# Side-chain choices in a minibinder for an ArsR family regulator

The binder covered a largely helical surface on a bacterial ArsR family transcriptional regulator, where the N-terminal stretch lay beside a later helix bearing two tryptophans. Every structure and every effect on binding described here was predicted by computation, and none was measured.

Target sequence: MQEIAAISKALGEENRLRAVTALQGREMCVCQLTELLGLAPSTVSKHMAVLRAAGLVESWKEGRWVHYRLANRGAPPAVRQALAWAAKWLQGSPRARQDAARLKKILRLDKEELCRRQGRCRG

Starting binder sequence: SLKDEAIAMLETLLSQMDANDPSFQEPRRMAEEQIERVKKIDDDEEMYKAMREFLIRLLAWAANN

Here is the predicted structure of the unmutated complex.
């Protein structure tokens, strides 16, 4: 049950819930998440670190970009249950529909350009 | 049905919370109340709204406790 408390605390913030919802069924780079959430890049990075520490997301570097996805079937049962409940019940809200519509556009954008605008890829 | 799925989730949640542990008294009460609310909901959009609201309240409670 301590595992569920940590997971619940990680999901008890609106923007972290938005990030988890956006990641359903896909991978995203941190720049795409930043564009979607409309927060400062450092704030998004902190939110994603909280989600990763709770085991809800995984991260890896592909080229120059950090990428995220939701934890998979290898995750602890409590994590898989929380993500299944989020997938079932949280995606239909007005905010989730708005985010889904914006996400379609964001996924078509050039990742290099997004990262440059956000100050993440000056080299 | 959507109602059956909602009740199944809430019963699963209750089964994971020991009725004899005082720390679960509040979330157990929330889940039990939600089961009774859900039984009275026939509209799918109303069901989704009710379950989203419940999960958000539960997560907020857990974040503060």
């Amino acid at each position: 049950m301590q595992e569920i408390a940590a997971i619940s605390k990680a999901l008890g913030e609106e923007n972290r819930l938005r990030a988890v919802t956006a990641l359903q069924g896909r991978e995203m780079c941190v720049c795409q998440l930043t564009e979607l959430l409309g927060l400062a890049p450092s704030t998004v990075s902190k939110h994603m670190a909280v989600l990763r520490a709770a085991g809800l997301v995984e991260s890896w570097k592909e080229g120059r970009w950090v990428h995220y996805r939701l934890a998979n079937r290898g995750a602890p049962p409590a994590v898989r249950q929380a993500l299944a409940w989020a997938a079932k019940w949280l995606q239909g809200s007005p905010r989730a529909r708005q985010d889904a519509a914006r996400l379609k556009k964001i996924l078509r954008l050039d990742k290099e350009e997004l990262c440059r605008r956000q100050g993440r890829c000056r080299g | 049905s959507l109602k059956d799925e909602a009740i199944a989730m809430l019963e699963t949640l209750l089964s994971q919370m020991d009725a004899n542990d005082p720390s679960f008294q509040e979330p157990r009460r929330m889940a039990e109340e939600q089961i009774e609310r859900v039984k009275k909901i026939d509209d799918d959009e109303e069901m989704y709204k009710a379950m989203r609201e419940f999960l958000i309240r539960l997560l907020a409670w857990a974040a503060n406790n």

The binder had 65 residues and three helices. Helix 1 ran along target W85 and W89, helix 2 touched target M1, and helix 3 reached from target W89 and L90 across to S8, K9 and L11. Each design was made from, and compared with, the baseline: the best sequence so far, initially the starting binder.

## 1. M51W

M51W was predicted to be very harmful. Binder M51, in helix 3, had rested against target W89, and with tryptophan there the complex could not be modelled reliably. A rigid double ring probably did not fit the space that flexible methionine had filled.

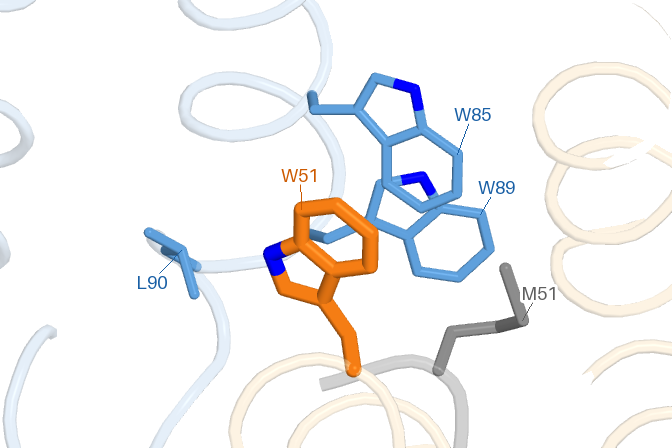
M51W near target W85, W89 and L90, with the old side chain in gray, the new one in orange and target residues in blue. Throughout, dashed lines are the polar contacts of just the one model drawn; the text counts only contacts that most of the models share.

## 2. R52Q

R52Q scored about level with the baseline and was not kept. In helix 3, arginine had touched target L90 and S93, while glutamine reached only L90. Neither the positive charge nor the S93 contact therefore seemed essential.

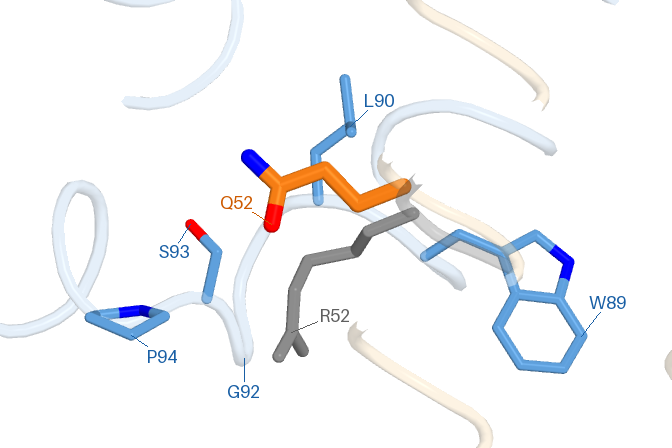
R52Q beside target W89, L90 and S93.

## 3. Y48E+R52P

Y48E+R52P was expected to be a much weaker binder. Binder Y48 had lain against target W89, and binder R52 against target L90 and S93, but the variant had no dependable placement. Glutamate put a charge where an aromatic ring had been, and proline likely disrupted helix 3. Either could have been responsible.

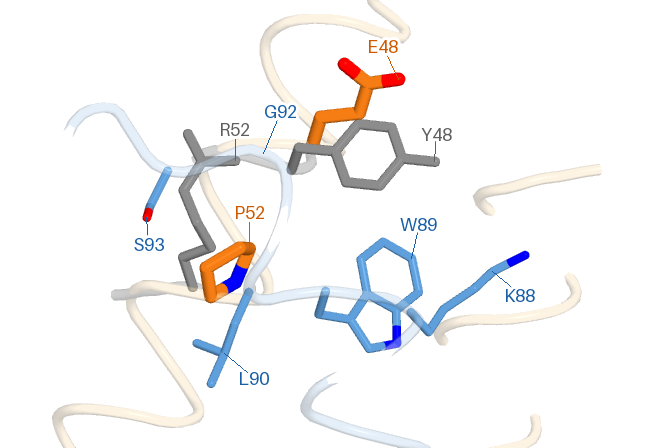
Y48E+R52P with target K88, W89, L90 and S93.

## 4. L2D+R52Q

L2D+R52Q scored far below the baseline, and its position on the target was uncertain. Since R52Q alone had appeared harmless, suspicion fell on L2D. Binder L2 had covered part of target W89 from the start of helix 1, a role for which short, charged aspartate was presumably ill suited.

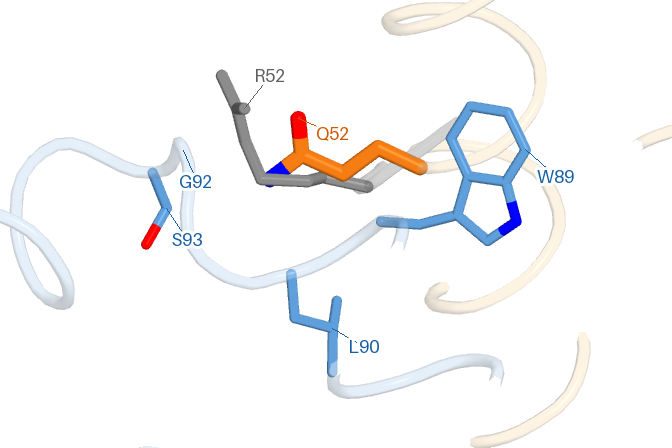
The R52Q mutation of this pair, near target L90 and S93.

## 5. L55G+L59V

L55G+L59V was predicted to be severely harmful. In helix 3, binder L55 had met target W89 and L90, and binder L59 had met target S8 and L11. With both shortened, no convincing complex emerged. Lost hydrophobic bulk and glycine's tendency to loosen helices were plausible causes, though the two mutations were not separated.

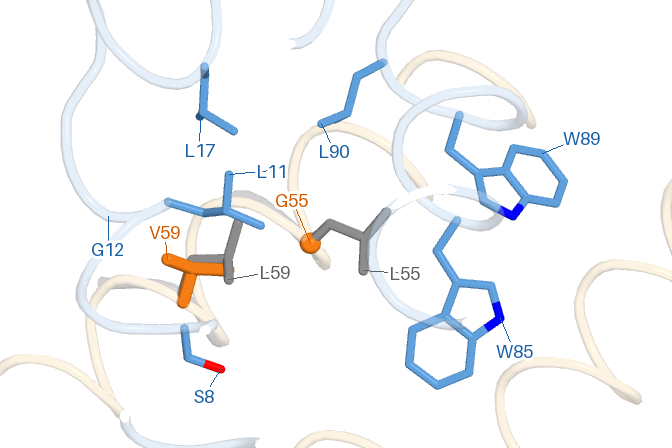
L55G+L59V overlaid on the baseline's pose, with target S8, L11, W89 and L90.

## 6. L13M+A63P

With L13M+A63P, a far weaker binder was expected. Binder L13 in helix 1 had touched target W85, and binder A63 had touched target K9; the variant could not be placed with confidence. Methionine is usually a mild replacement for leucine, so proline distorting the end of helix 3 was the likelier, but unproven, cause.

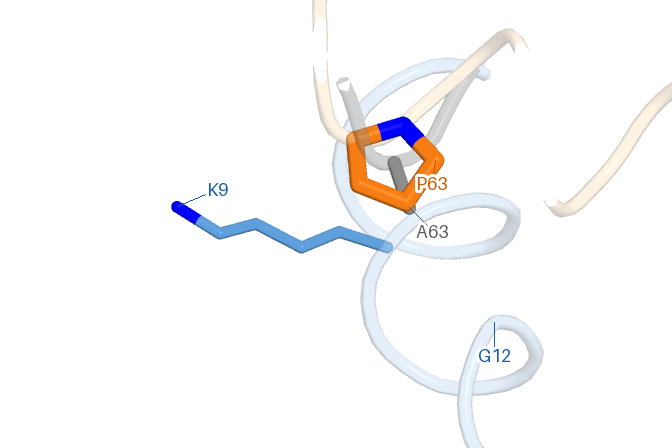
A63P next to target K9 and G12.

## 7. L55Y

L55Y scored below the baseline. Tyrosine gave up leucine's contacts with target W89 and L90, instead meeting target W85 and hydrogen bonding to the backbone of target A82. Binder M51 and F54 also picked up W85. These additions apparently did not repay the loss of aliphatic packing in the middle of helix 3.

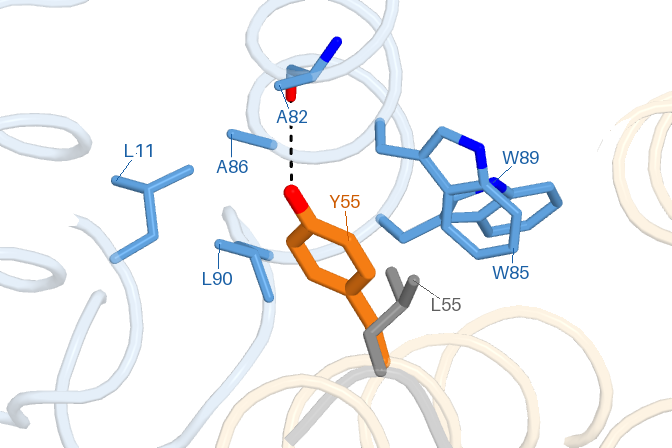
L55Y among target A82, W85, W89 and L90.

## 8. L59F

L59F was predicted to be helpful and became the baseline. Phenylalanine kept leucine's contacts with target S8 and L11 and extended to target L17, suggesting that this hydrophobic patch had room for a larger side chain. Elsewhere in helix 3, binder M47 gained a contact with target W89, and binder L55 with target W85.

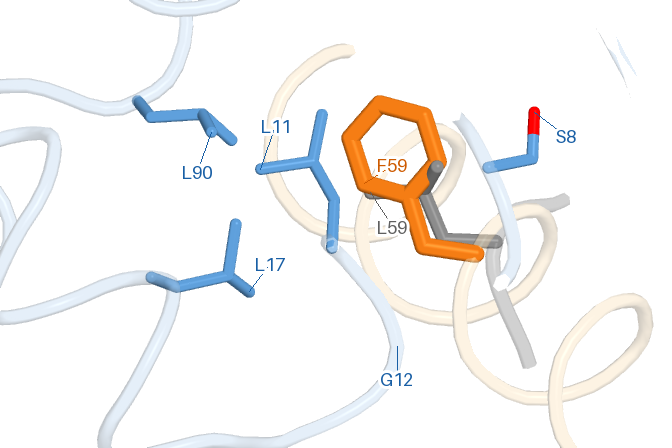
L59F with target S8, L11 and L17.

## 9. L58F+A60K

L58F+A60K scored above the baseline, and both mutations were carried forward with L59F. The contacts at these helix 3 positions did little to explain why. Binder L58 had lacked a steady partner and F58 only grazed target S8, while binder K60, like the alanine before it, just brushed target G12. Farther away, binder L13 and F24 gained target I4 and binder M9 lost target W89, so the binder may have settled a little differently.

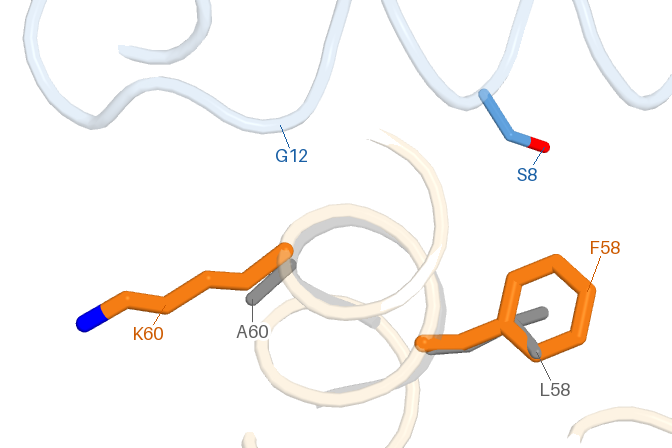
L58F+A60K near target S8 and G12.

## 10. F59A

F59A was expected to give a weaker binder. The ring had spanned target S8, L11 and L17, whereas alanine retained only L11. Binder F58 came to rest on target S8, but binder F24 lost target I4 and binder L55 lost target W85. This supported the inference that position 59 needed bulk.

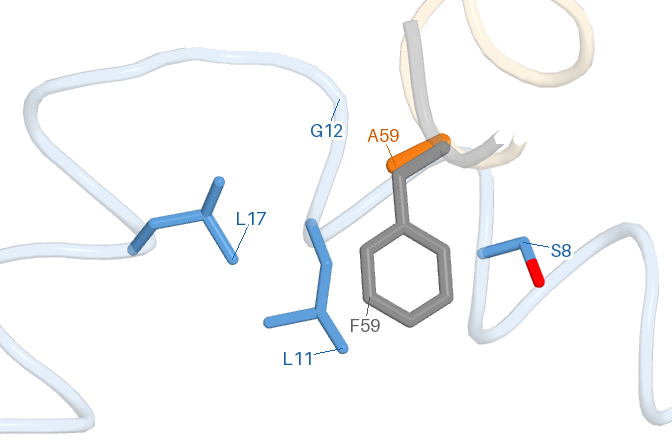
F59A facing target S8, L11 and L17.

## 11. L2Q

L2Q was predicted to be harmless but no improvement, so leucine stayed. Glutamine traded the contact with target W89 for a hydrogen bond to target K88, and binder Y48 also leaned on that lysine and hydrogen bonded to it. A neutral polar residue seemed able to compensate here in a way the shorter, charged aspartate of design 4 perhaps could not.

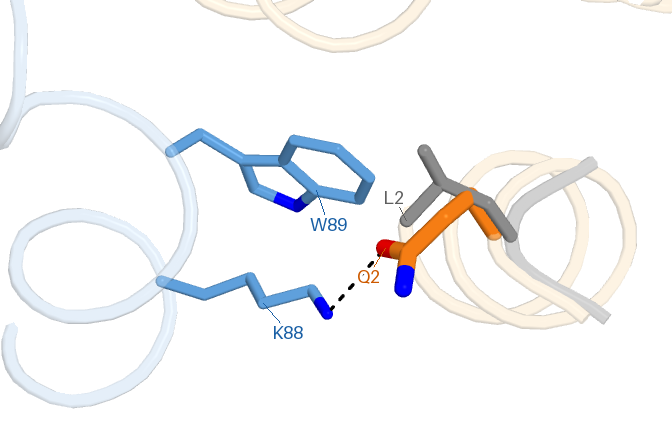
L2Q beside target K88 and W89.

## 12. F59S+N65S

F59S+N65S scored far below the baseline. Binder S59 touched target S8 and hydrogen bonded to its backbone, but no longer reached target L11 or L17. Binder L13 and F24 lost target I4, and binder L55 lost target W85; gains such as binder I56 meeting target L17 evidently fell short. Binder position 65, in the terminal loop, had no stable contact in either form, making removal of the ring the probable cause.

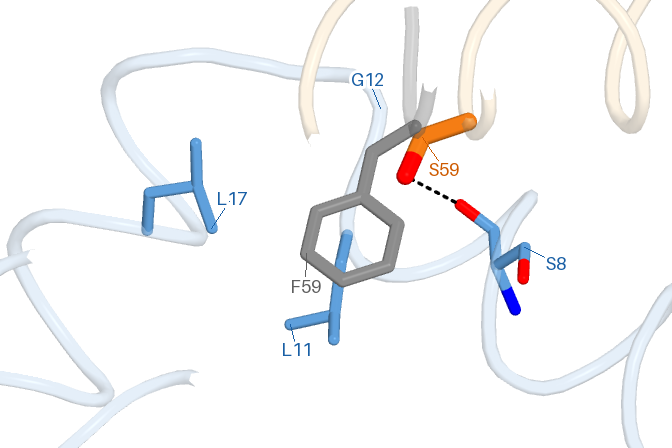
F59S with target S8, L11 and L17.

## 13. E5Q+L55V

E5Q+L55V was predicted to be harmful. In helix 1, the salt bridge from binder E5 to target K88 became a hydrogen bond. In helix 3, valine held target W89 and L90 but lost W85. Other contacts shuffled, with binder F59 gaining target W85 as binder T12 lost it. The missing charge pair, the shorter β-branched side chain, or both could have accounted for the decline.

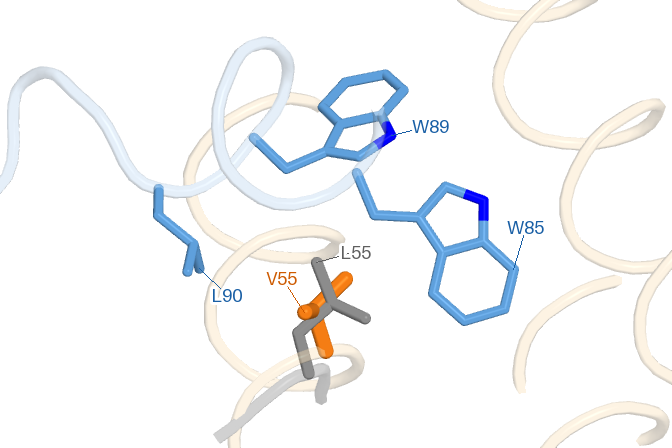
L55V against target W85, W89 and L90.

## 14. Q16L+S23Y

Q16L+S23Y was expected to be a stronger binder and became the baseline. In helix 1, leucine kept glutamine's contact with target I4 and exchanged a hydrogen bond to target Q81 for packing against target W85. In helix 2, tyrosine reached target A5, where serine had made no lasting contact. Binder T12 also gained target Q81, and binder F58 gained target S8. Both mutations plausibly buried more nonpolar surface, but neither was tested alone.

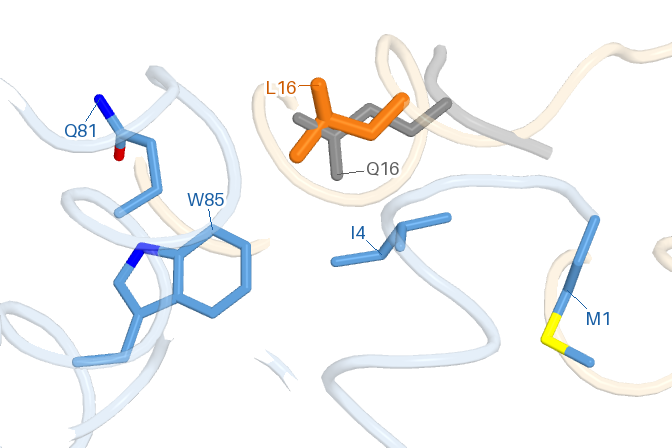
Q16L among target I4, Q81 and W85.

## 15. D21L+Y23F

D21L+Y23F scored about the same as the baseline and was not adopted. Binder D21, in a loop, had hydrogen bonded to target Q2, which leucine hardly reached. Binder F23 sat on target A5 as tyrosine had. Unless opposing effects cancelled, the loop hydrogen bond and the tyrosine hydroxyl both mattered little.

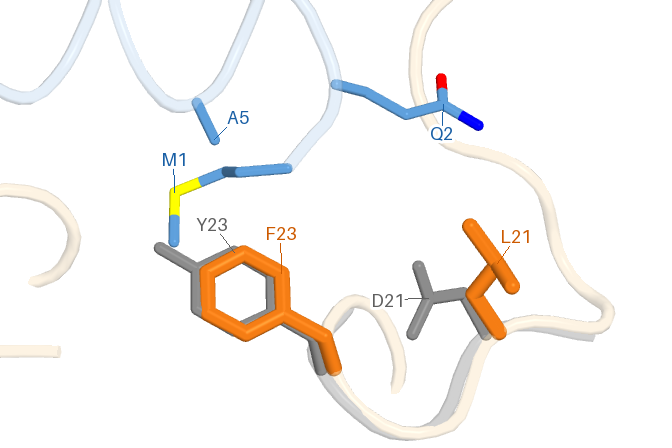
D21L+Y23F near target M1, Q2 and A5.

## 16. L13F+L16P

L13F+L16P was predicted to be highly harmful. Both binder leucines had bridged target I4 and W85. Phenylalanine kept only W85, and proline touched target M1 instead. Binder Y23 and F24 also lost target A5 and I4, respectively. Proline may have deformed the end of helix 1 and displaced helix 2, although crowding by the new ring could not be excluded.

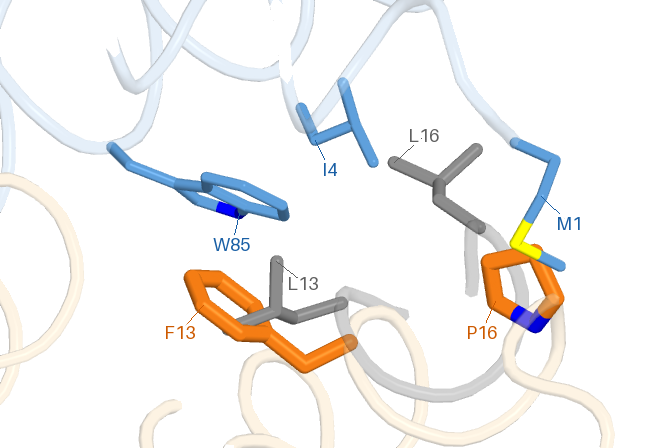
L13F+L16P with target M1, I4 and W85.

## The best design and what the predictions favored

Design 14 was the best overall, carrying Q16L+S23Y+L58F+L59F+A60K. It scored far above the starting binder, and its interface was modelled with confidence.

Final binder sequence: SLKDEAIAMLETLLSLMDANDPYFQEPRRMAEEQIERVKKIDDDEEMYKAMREFLIRFFKWAANN

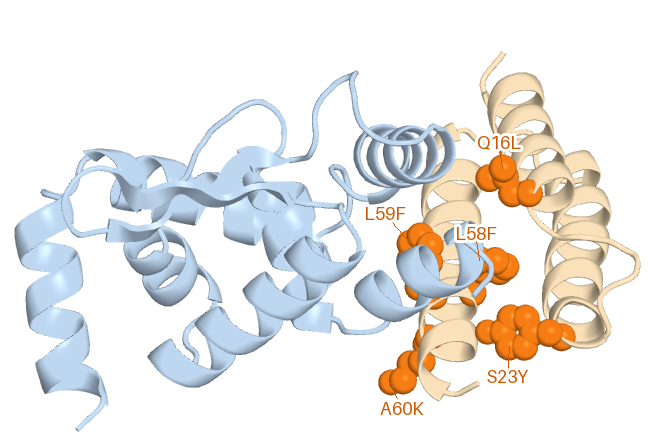
The final complex, with the target in pale blue, the binder in pale orange and side chains that differ from the start as orange spheres.

The predictions favored broad hydrophobic coverage of both parts of the site. Around target W85, W89 and L90, fit seemed more important than size: binder position 51 did better with methionine than tryptophan, and 55 with leucine than tyrosine. Binder Y48 on target W89 and binder E5 paired with target K88 looked worth keeping, although each was changed only alongside another mutation.

On the target's N-terminal side, the clearest preference was for phenylalanine at binder position 59, spanning target S8, L11 and L17. Paired mutations also supported leucines at binder 13 and 16 between target I4 and W85, an aromatic ring at binder 23 over target A5, and binder F58 together with K60. Binder positions 2 and 52 tolerated glutamine, and 21 appeared permissive.

The predictions argued against small residues at binder 55 and 59, acidic replacements at binder 2 and 48, and proline within the helices, though much of that evidence came from double mutants. At binder 55 and 59, they favored keeping hydrophobic packing over trading it for a hydrogen bond to the target's backbone.